Researcher: The target is a stress-response A/B barrel domain-containing protein from Actinomycetes.

Target sequence: MIRHIVLFKFADRSPRAAAEQVETLRSALQPLAASVPGVLGLRVSADTTSIATHWDAALETEHASWEDLAAYQAHPEHRRAVEAIDAVVAERAVVDYEVT

Starting minibinder: SSEEEEEEEEEERRLAREIVRRFMRDLPGEFRGLADEARRFVEREGATNAGEAFVALMRFVEEFIARNPSVSAEQARRLHRVVLQLMHEYGFDV

Predicted starting complex, target first:
Amino acid sequence: MIRHIVLFKFADRSPRAAAEQVETLRSALQPLAASVPGVLGLRVSADTTSIATHWDAALETEHASWEDLAAYQAHPEHRRAVEAIDAVVAERAVVDYEVT
Amino acid sequence: SSEEEEEEEEEERRLAREIVRRFMRDLPGEFRGLADEARRFVEREGATNAGEAFVALMRFVEEFIARNPSVSAEQARRLHRVVLQLMHEYGFDV
């Protein structure tokens, strides 16, 4: 099993913009759990601490294999989601690892 | 289809071929011998765009690892990394 974790840092980090940007991520990413075959788990979560040095949000997905992760990332719906979030995301950090 | 659709399809096919060439170039030295086999595999899979090329390349890598029990866990990770690094470079990493 492969776990894929993405951290996001928003372009606008003001408190006023935070909820709208989280909603943009959720709206773009959460539907992929149902629309992309082979996604075993998908969670979008916001950082709740308001600590300035923390990242702002996280995506967590699970896949049965590296091929299934590649298929998820290449899926047209995923590519559409990436385009939709580009406007609100300044930085990404990614960890991919096998779970035994 | 319109001329615009034909041009987009041709560009996607060129991108798919570029991705395969990058994979062939980026293979670790001990796996250089896989380069032509990988190209032929992706051609047989009929990949016509970047996403299809990445899926075909990862399938090729997974099938190679499965049929070659002498491949170590570290070697498998290096093979997976070639595809994953390219997917990252081409913006597939969300």

Every structure and binding effect discussed here is a computational prediction, not a measurement.

What do V55R and H80M do to the binder in round 1?

Modeller: They cause a large predicted loss. Binder V55, in helix 3, originally rests against target A71, while H80, in helix 4, packs against and hydrogen-bonds to target W66. The mutant cannot be placed reliably on the target, so there are no new contacts to interpret. The starting design remains the running best.

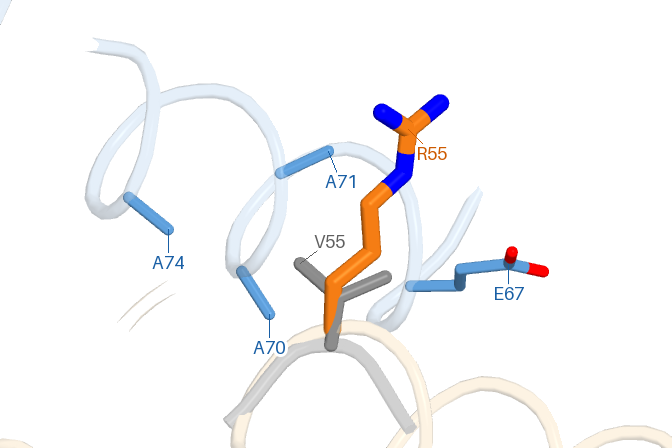
Binder V55R, with the old side chain in gray, the new in orange, and target E67, A70, A71 and A74 in blue. Throughout, dashed lines are the polar contacts of just the one model drawn; the description keeps to bonds found in a majority of the models.

Researcher: Round 2 tries M58R and R59M, both in helix 3.

Modeller: The predicted loss is large. Binder M58 lies against target W66, E67 and A70, whereas arginine hydrogen-bonds to target Q73. Methionine at 59 gives up the salt bridge to target E67, and the binder shifts, losing other contacts with target W66 and A71. Either mutation could be responsible.

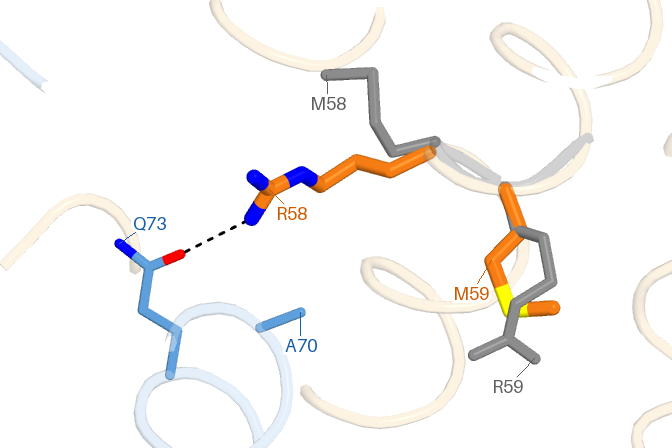
M58R and R59M near target A70 and Q73, with the old binder laid onto the new pose.

Researcher: And round 3, with G51W in helix 3 and V94F in the binder's terminal loop?

Modeller: Another large predicted loss. Binder G51 only grazes target A74, but binder V94 nestles against target F8, V82 and R92. The bulky rings may not fit, though without a dependable model of this complex that is a guess.

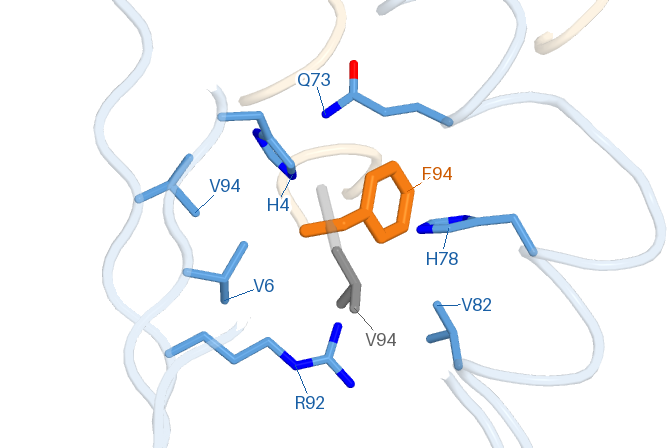
Binder V94F with target H4, V6, H78, V82 and R92.

Researcher: Round 4 combines R59K and E62I in helix 3 with H80I.

Modeller: That gives a predicted loss. Lysine still touches target E67 but lacks arginine's salt bridge. Both isoleucines keep the packing against target W66, without histidine's hydrogen bond. The missing polar interactions may outweigh the loop's new contacts with target H4 and V94.

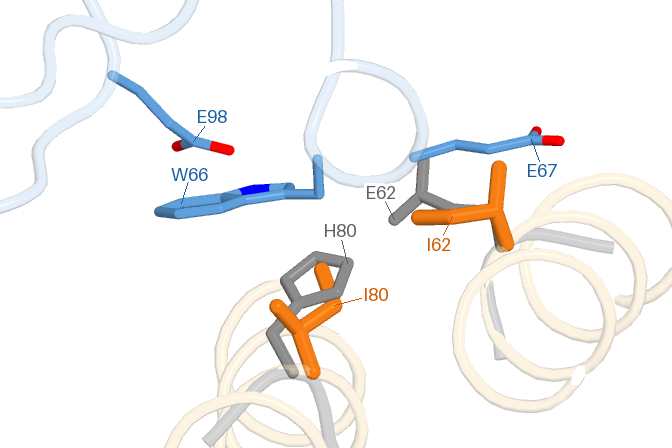
H80I and E62I beside target W66, E67 and E98.

Researcher: What about M58R with the loop mutation D93E in round 5?

Modeller: A large loss is predicted, and the binder finds no trustworthy placement. Binder D93 has only glancing contacts beforehand. Since M58R also features in round 2, I suspect that a charge suits the patch around target W66 and A70 poorly, but neither round isolates it.

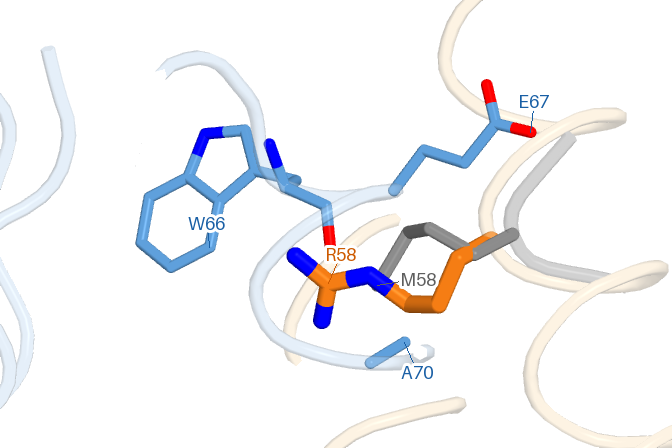
M58R with target W66, E67 and A70.

Researcher: Round 6 pairs V55M with M87N, in helix 4.

Modeller: Predicted binding is essentially unchanged, so the running best stays. Methionine at 55 reaches target A74 as well as A71. Asparagine at 87 trades packing against target A70 and Q73 for a hydrogen bond to Q73. The loop gains polar contacts with target R92 and H4 while packing thins elsewhere, and these changes may cancel.

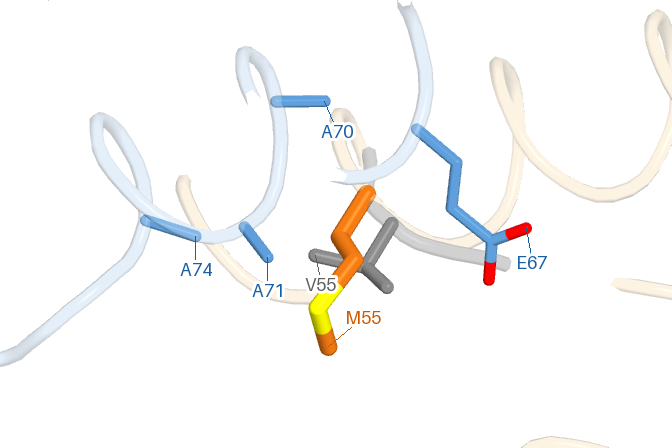
V55M near target A70, A71 and A74.

Researcher: How do F54I, in helix 3, and H80F fare in round 7?

Modeller: They bring a large predicted loss. Either residue at 54 just brushes target A70. Phenylalanine at 80 lies against target W66 but cannot supply histidine's hydrogen bond. Binder E62 now hydrogen-bonds to the target backbone and sits close to target E67, where the negative charges may repel.

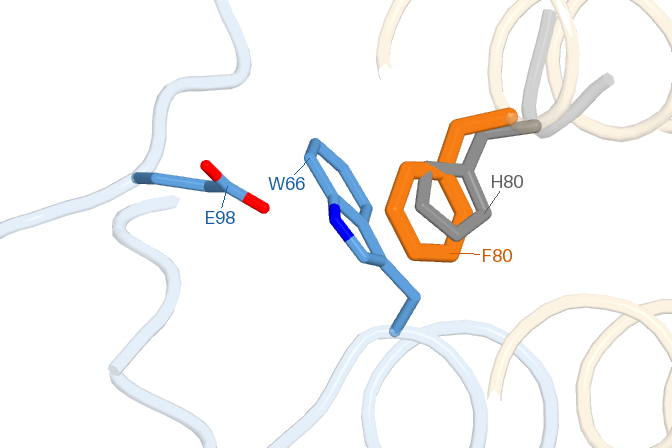
H80F beside target W66 and E98.

Researcher: Round 8 introduces G51Y, M58V and V94I.

Modeller: The result is a large predicted loss. Tyrosine at 51 settles against target Q73, A74 and R79, while binder F92 loses its hold on A74 and R79, suggesting competition for that surface. The shorter valine at 58 no longer reaches target W66, and binder H80 loses its hydrogen bond there. Isoleucine at 94 preserves valine's contacts, making it the least likely culprit.

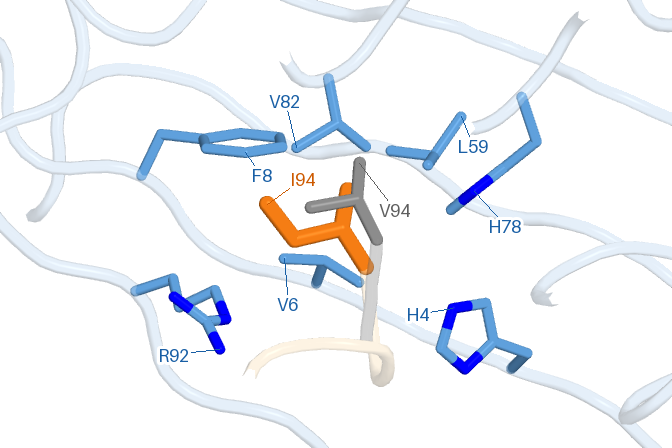
Binder V94I among target F8, H78, V82 and R92.

Researcher: In round 9, the mutations are D26N in helix 1 and F92L in the loop.

Modeller: This is a predicted gain, and both enter the running best. Binder position 26 has no lasting target contact either way. Leucine at 92 gives up packing against target A74 and R79 and a backbone hydrogen bond to Q73. However, target R92 gains a backbone hydrogen bond with binder G91 and a salt bridge with binder D93. A resettled loop might explain the gain, but neither mutation can be credited alone.

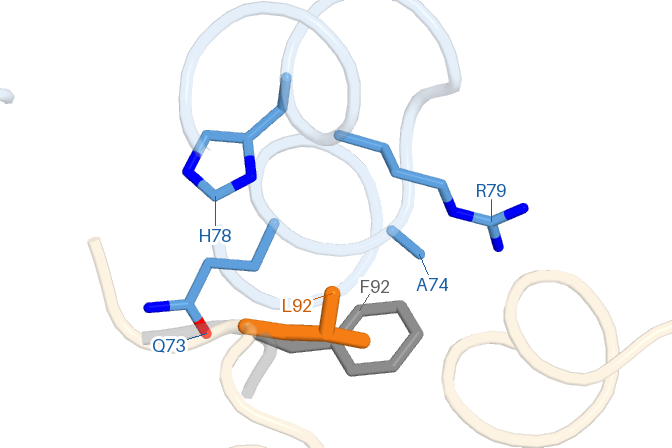
F92L with target Q73, A74, H78 and R79.

Researcher: Round 10 adds V55F, L84G and G91Q to that design.

Modeller: It suffers a large predicted loss, with no credible bound arrangement. Binder L84, in helix 4, normally leans on target W66; glycine removes that side chain and tends to destabilize helices. Extra bulk beside target A71, or a less flexible loop beside target R92, could also contribute.

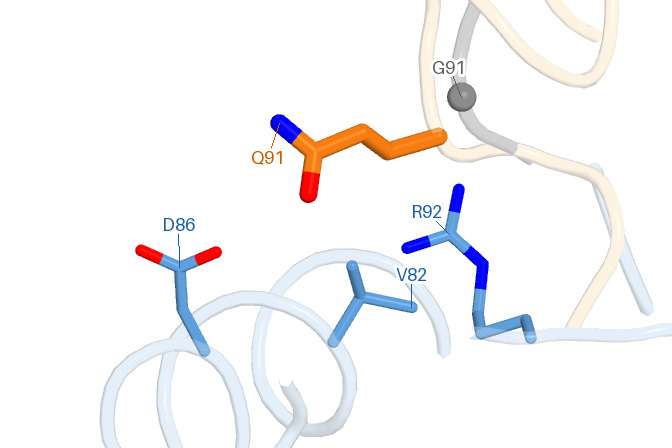
G91Q near target V82, D86 and R92.

Researcher: What comes of R59N and M87Q in round 11?

Modeller: A large predicted loss follows. Neutral asparagine at 59 touches target E67 but cannot form a salt bridge. Glutamine at 87 swaps packing against target A70 and Q73 for a hydrogen bond to Q73. A similar swap is tolerated in round 6, which points tentatively to the missing salt bridge.

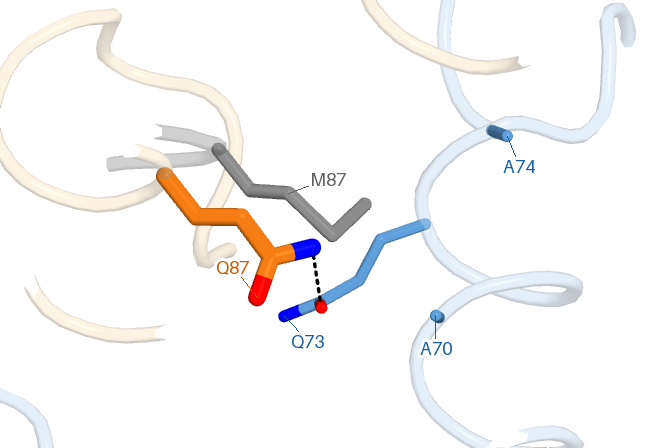
M87Q beside target A70, Q73 and A74.

Researcher: Round 12 tries E62K with H80F.

Modeller: Here too the predicted loss is large. Lysine at 62 leaves target W66 to form a salt bridge with E67, and binder R59 stops packing against that glutamate. Phenylalanine at 80 again lacks the hydrogen bond to target W66. New salt bridges, including binder R77 to target E98, apparently cannot make up for the disruption.

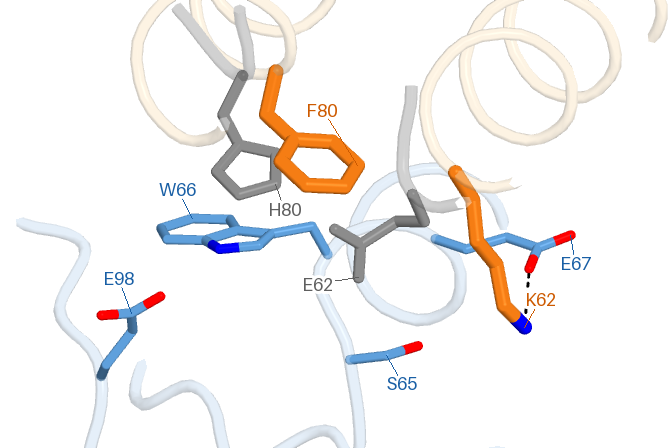
H80F and E62K with target S65, W66, E67 and E98.

Researcher: And the binder mutations H80R, V82P and V94I in round 13?

Modeller: They yield a predicted gain and all join the running best. Arginine at 80 drops the hydrogen bond to target W66 but keeps the packing and forms a salt bridge with target E98. Its long, charged side chain plausibly serves both neighbours. Isoleucine at 94 still sits against target F8, V82 and R92, keeping the backbone hydrogen bond to H78 but not H4. Binder position 82, in helix 4, stays off the interface, and the contacts do not explain why proline, usually a helix breaker, is tolerated. No mutation's share is isolated.

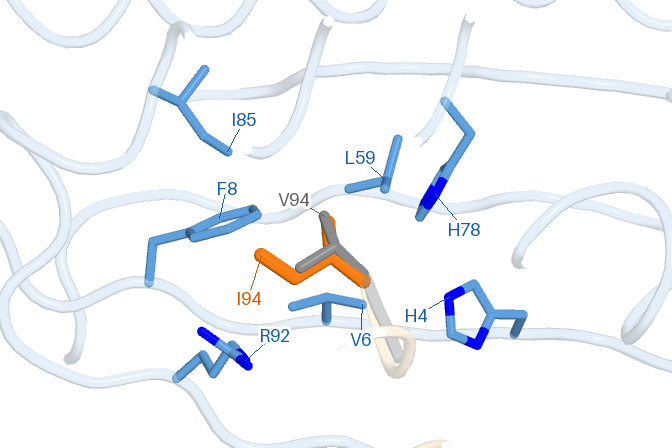
Binder V94I among target F8, H78, I85 and R92.

Researcher: Round 14 makes E6A in helix 1, F41A in helix 2, and L92F.

Modeller: A gain is predicted, making this the running best. Binder positions 6 and 41 form no persistent target contacts before or after. Restored phenylalanine at 92 keeps the contacts leucine now has with target Q73 and R79, and adds packing against A74. That may help, but the opposite swap accompanies a gain in round 9, so context or the alanines may matter as much.

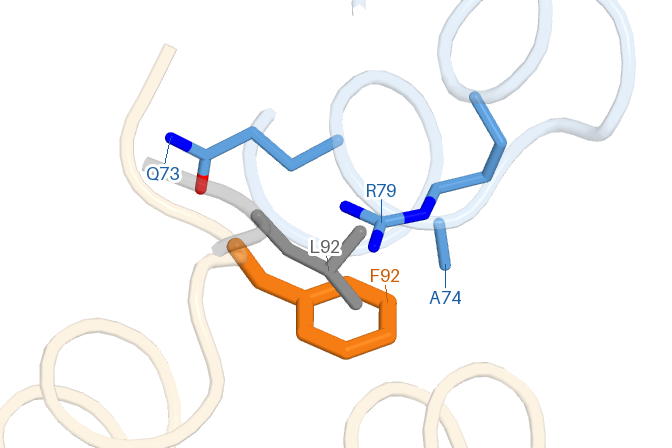
L92F beside target Q73, A74 and R79.

Researcher: How does round 15 go, with M58I, F92A and I94W?

Modeller: It ends in a predicted loss. Isoleucine at 58 retains methionine's partners, and tryptophan at 94 extends to target V6 and I85. Alanine at 92, though, loses the packing against target A74 and R79 and the backbone hydrogen bond to Q73, which may cost more than tryptophan adds.

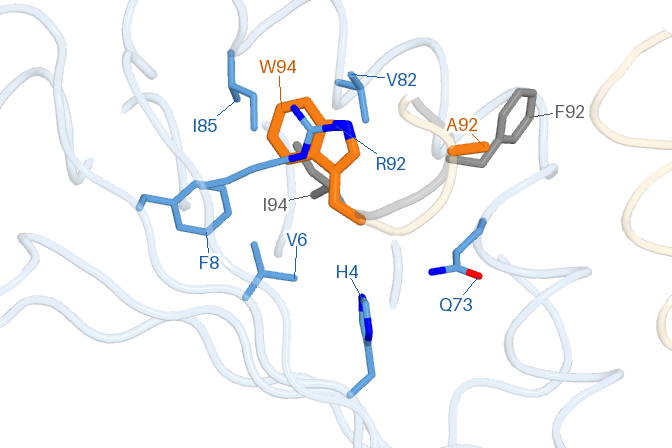
I94W and F92A with target V6, F8, Q73, V82 and I85.

Researcher: Round 16 combines E62D and D93R.

Modeller: The prediction is a large loss. Aspartate at 62 stops packing against target W66 and hydrogen-bonds to the backbone of target E67, bringing like charges together. Arginine at 93 forms a salt bridge with target D96 in place of aspartate's with R92. Binder I94 also loses contact with target F8, so both patches seem disturbed.

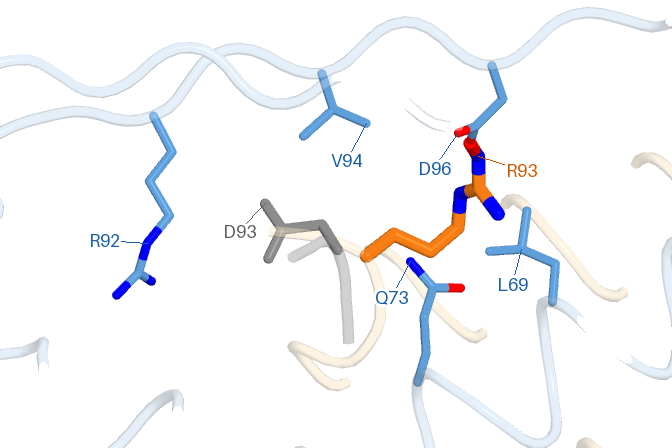
D93R near target Q73, R92 and D96.

Researcher: What about V55M with M87I in round 17?

Modeller: That pair produces a predicted loss. Methionine at 55 again reaches target A74, but branched isoleucine at 87 only skims target A70 and Q73, and binder F92 loses its contacts with Q73 and A74. Comparison with round 6 casts suspicion on M87I, although the backgrounds differ.

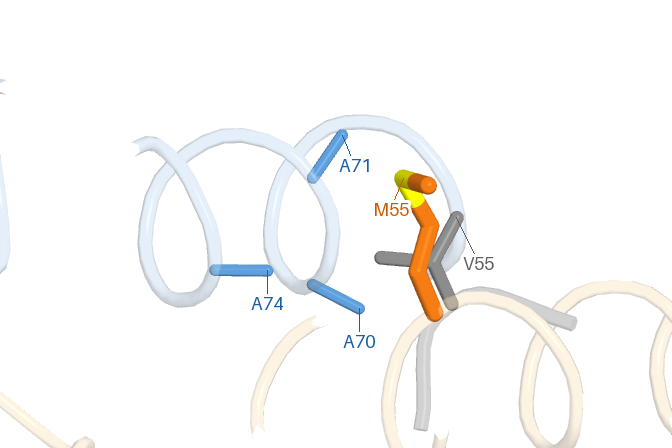
V55M beside target A70, A71 and A74.

Researcher: Which design is best overall?

Modeller: The one from round 14, with a confidently modelled interface and a large predicted gain over the start. It carries E6A, D26N, F41A, H80R, V82P and V94I, with position 92 back to phenylalanine.

Final sequence: SSEEEAEEEEEERRLAREIVRRFMRNLPGEFRGLADEARRAVEREGATNAGEAFVALMRFVEEFIARNPSVSAEQARRLRRPVLQLMHEYGFDI

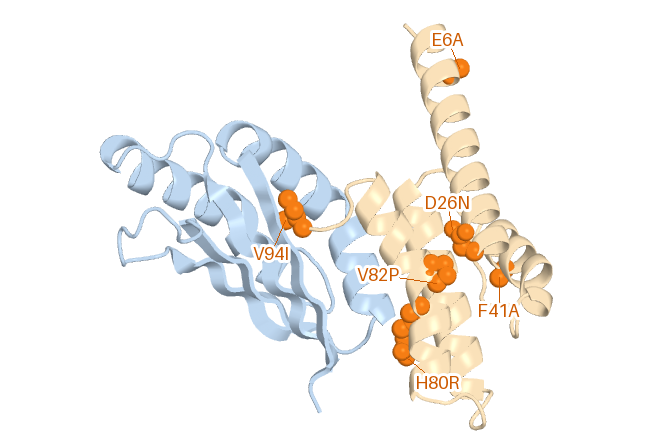
The whole final complex, with the target in pale blue, the binder in pale orange, and side chains that differ from the start as orange spheres.

Researcher: So what does this target want from a binder?

Modeller: The predictions favor nonpolar packing flanked by complementary charges, though the mutations come in groups, so individual preferences are inferences. In helix 3, that means compact V55 against target A71, flexible M58 across target W66 and A70, and R59 paired with target E67. Binder E62, R80 and L84 surround target W66, with R80 also reaching target E98, while binder M87 covers target A70 and Q73.

In the loop, they favor a sizeable hydrophobic residue at 92 near target R79, acidic D93 facing target R92, and isoleucine or valine at 94 against target F8 and V82, with backbone hydrogen bonds to target Q73 and H78.

They disfavor designs that put arginine at binder position 58, remove the salt bridge at 59, use a purely nonpolar residue at 80, strip the side chain at 84 or 92, add aromatic bulk at 51 or 55, or push an acidic group toward target E67.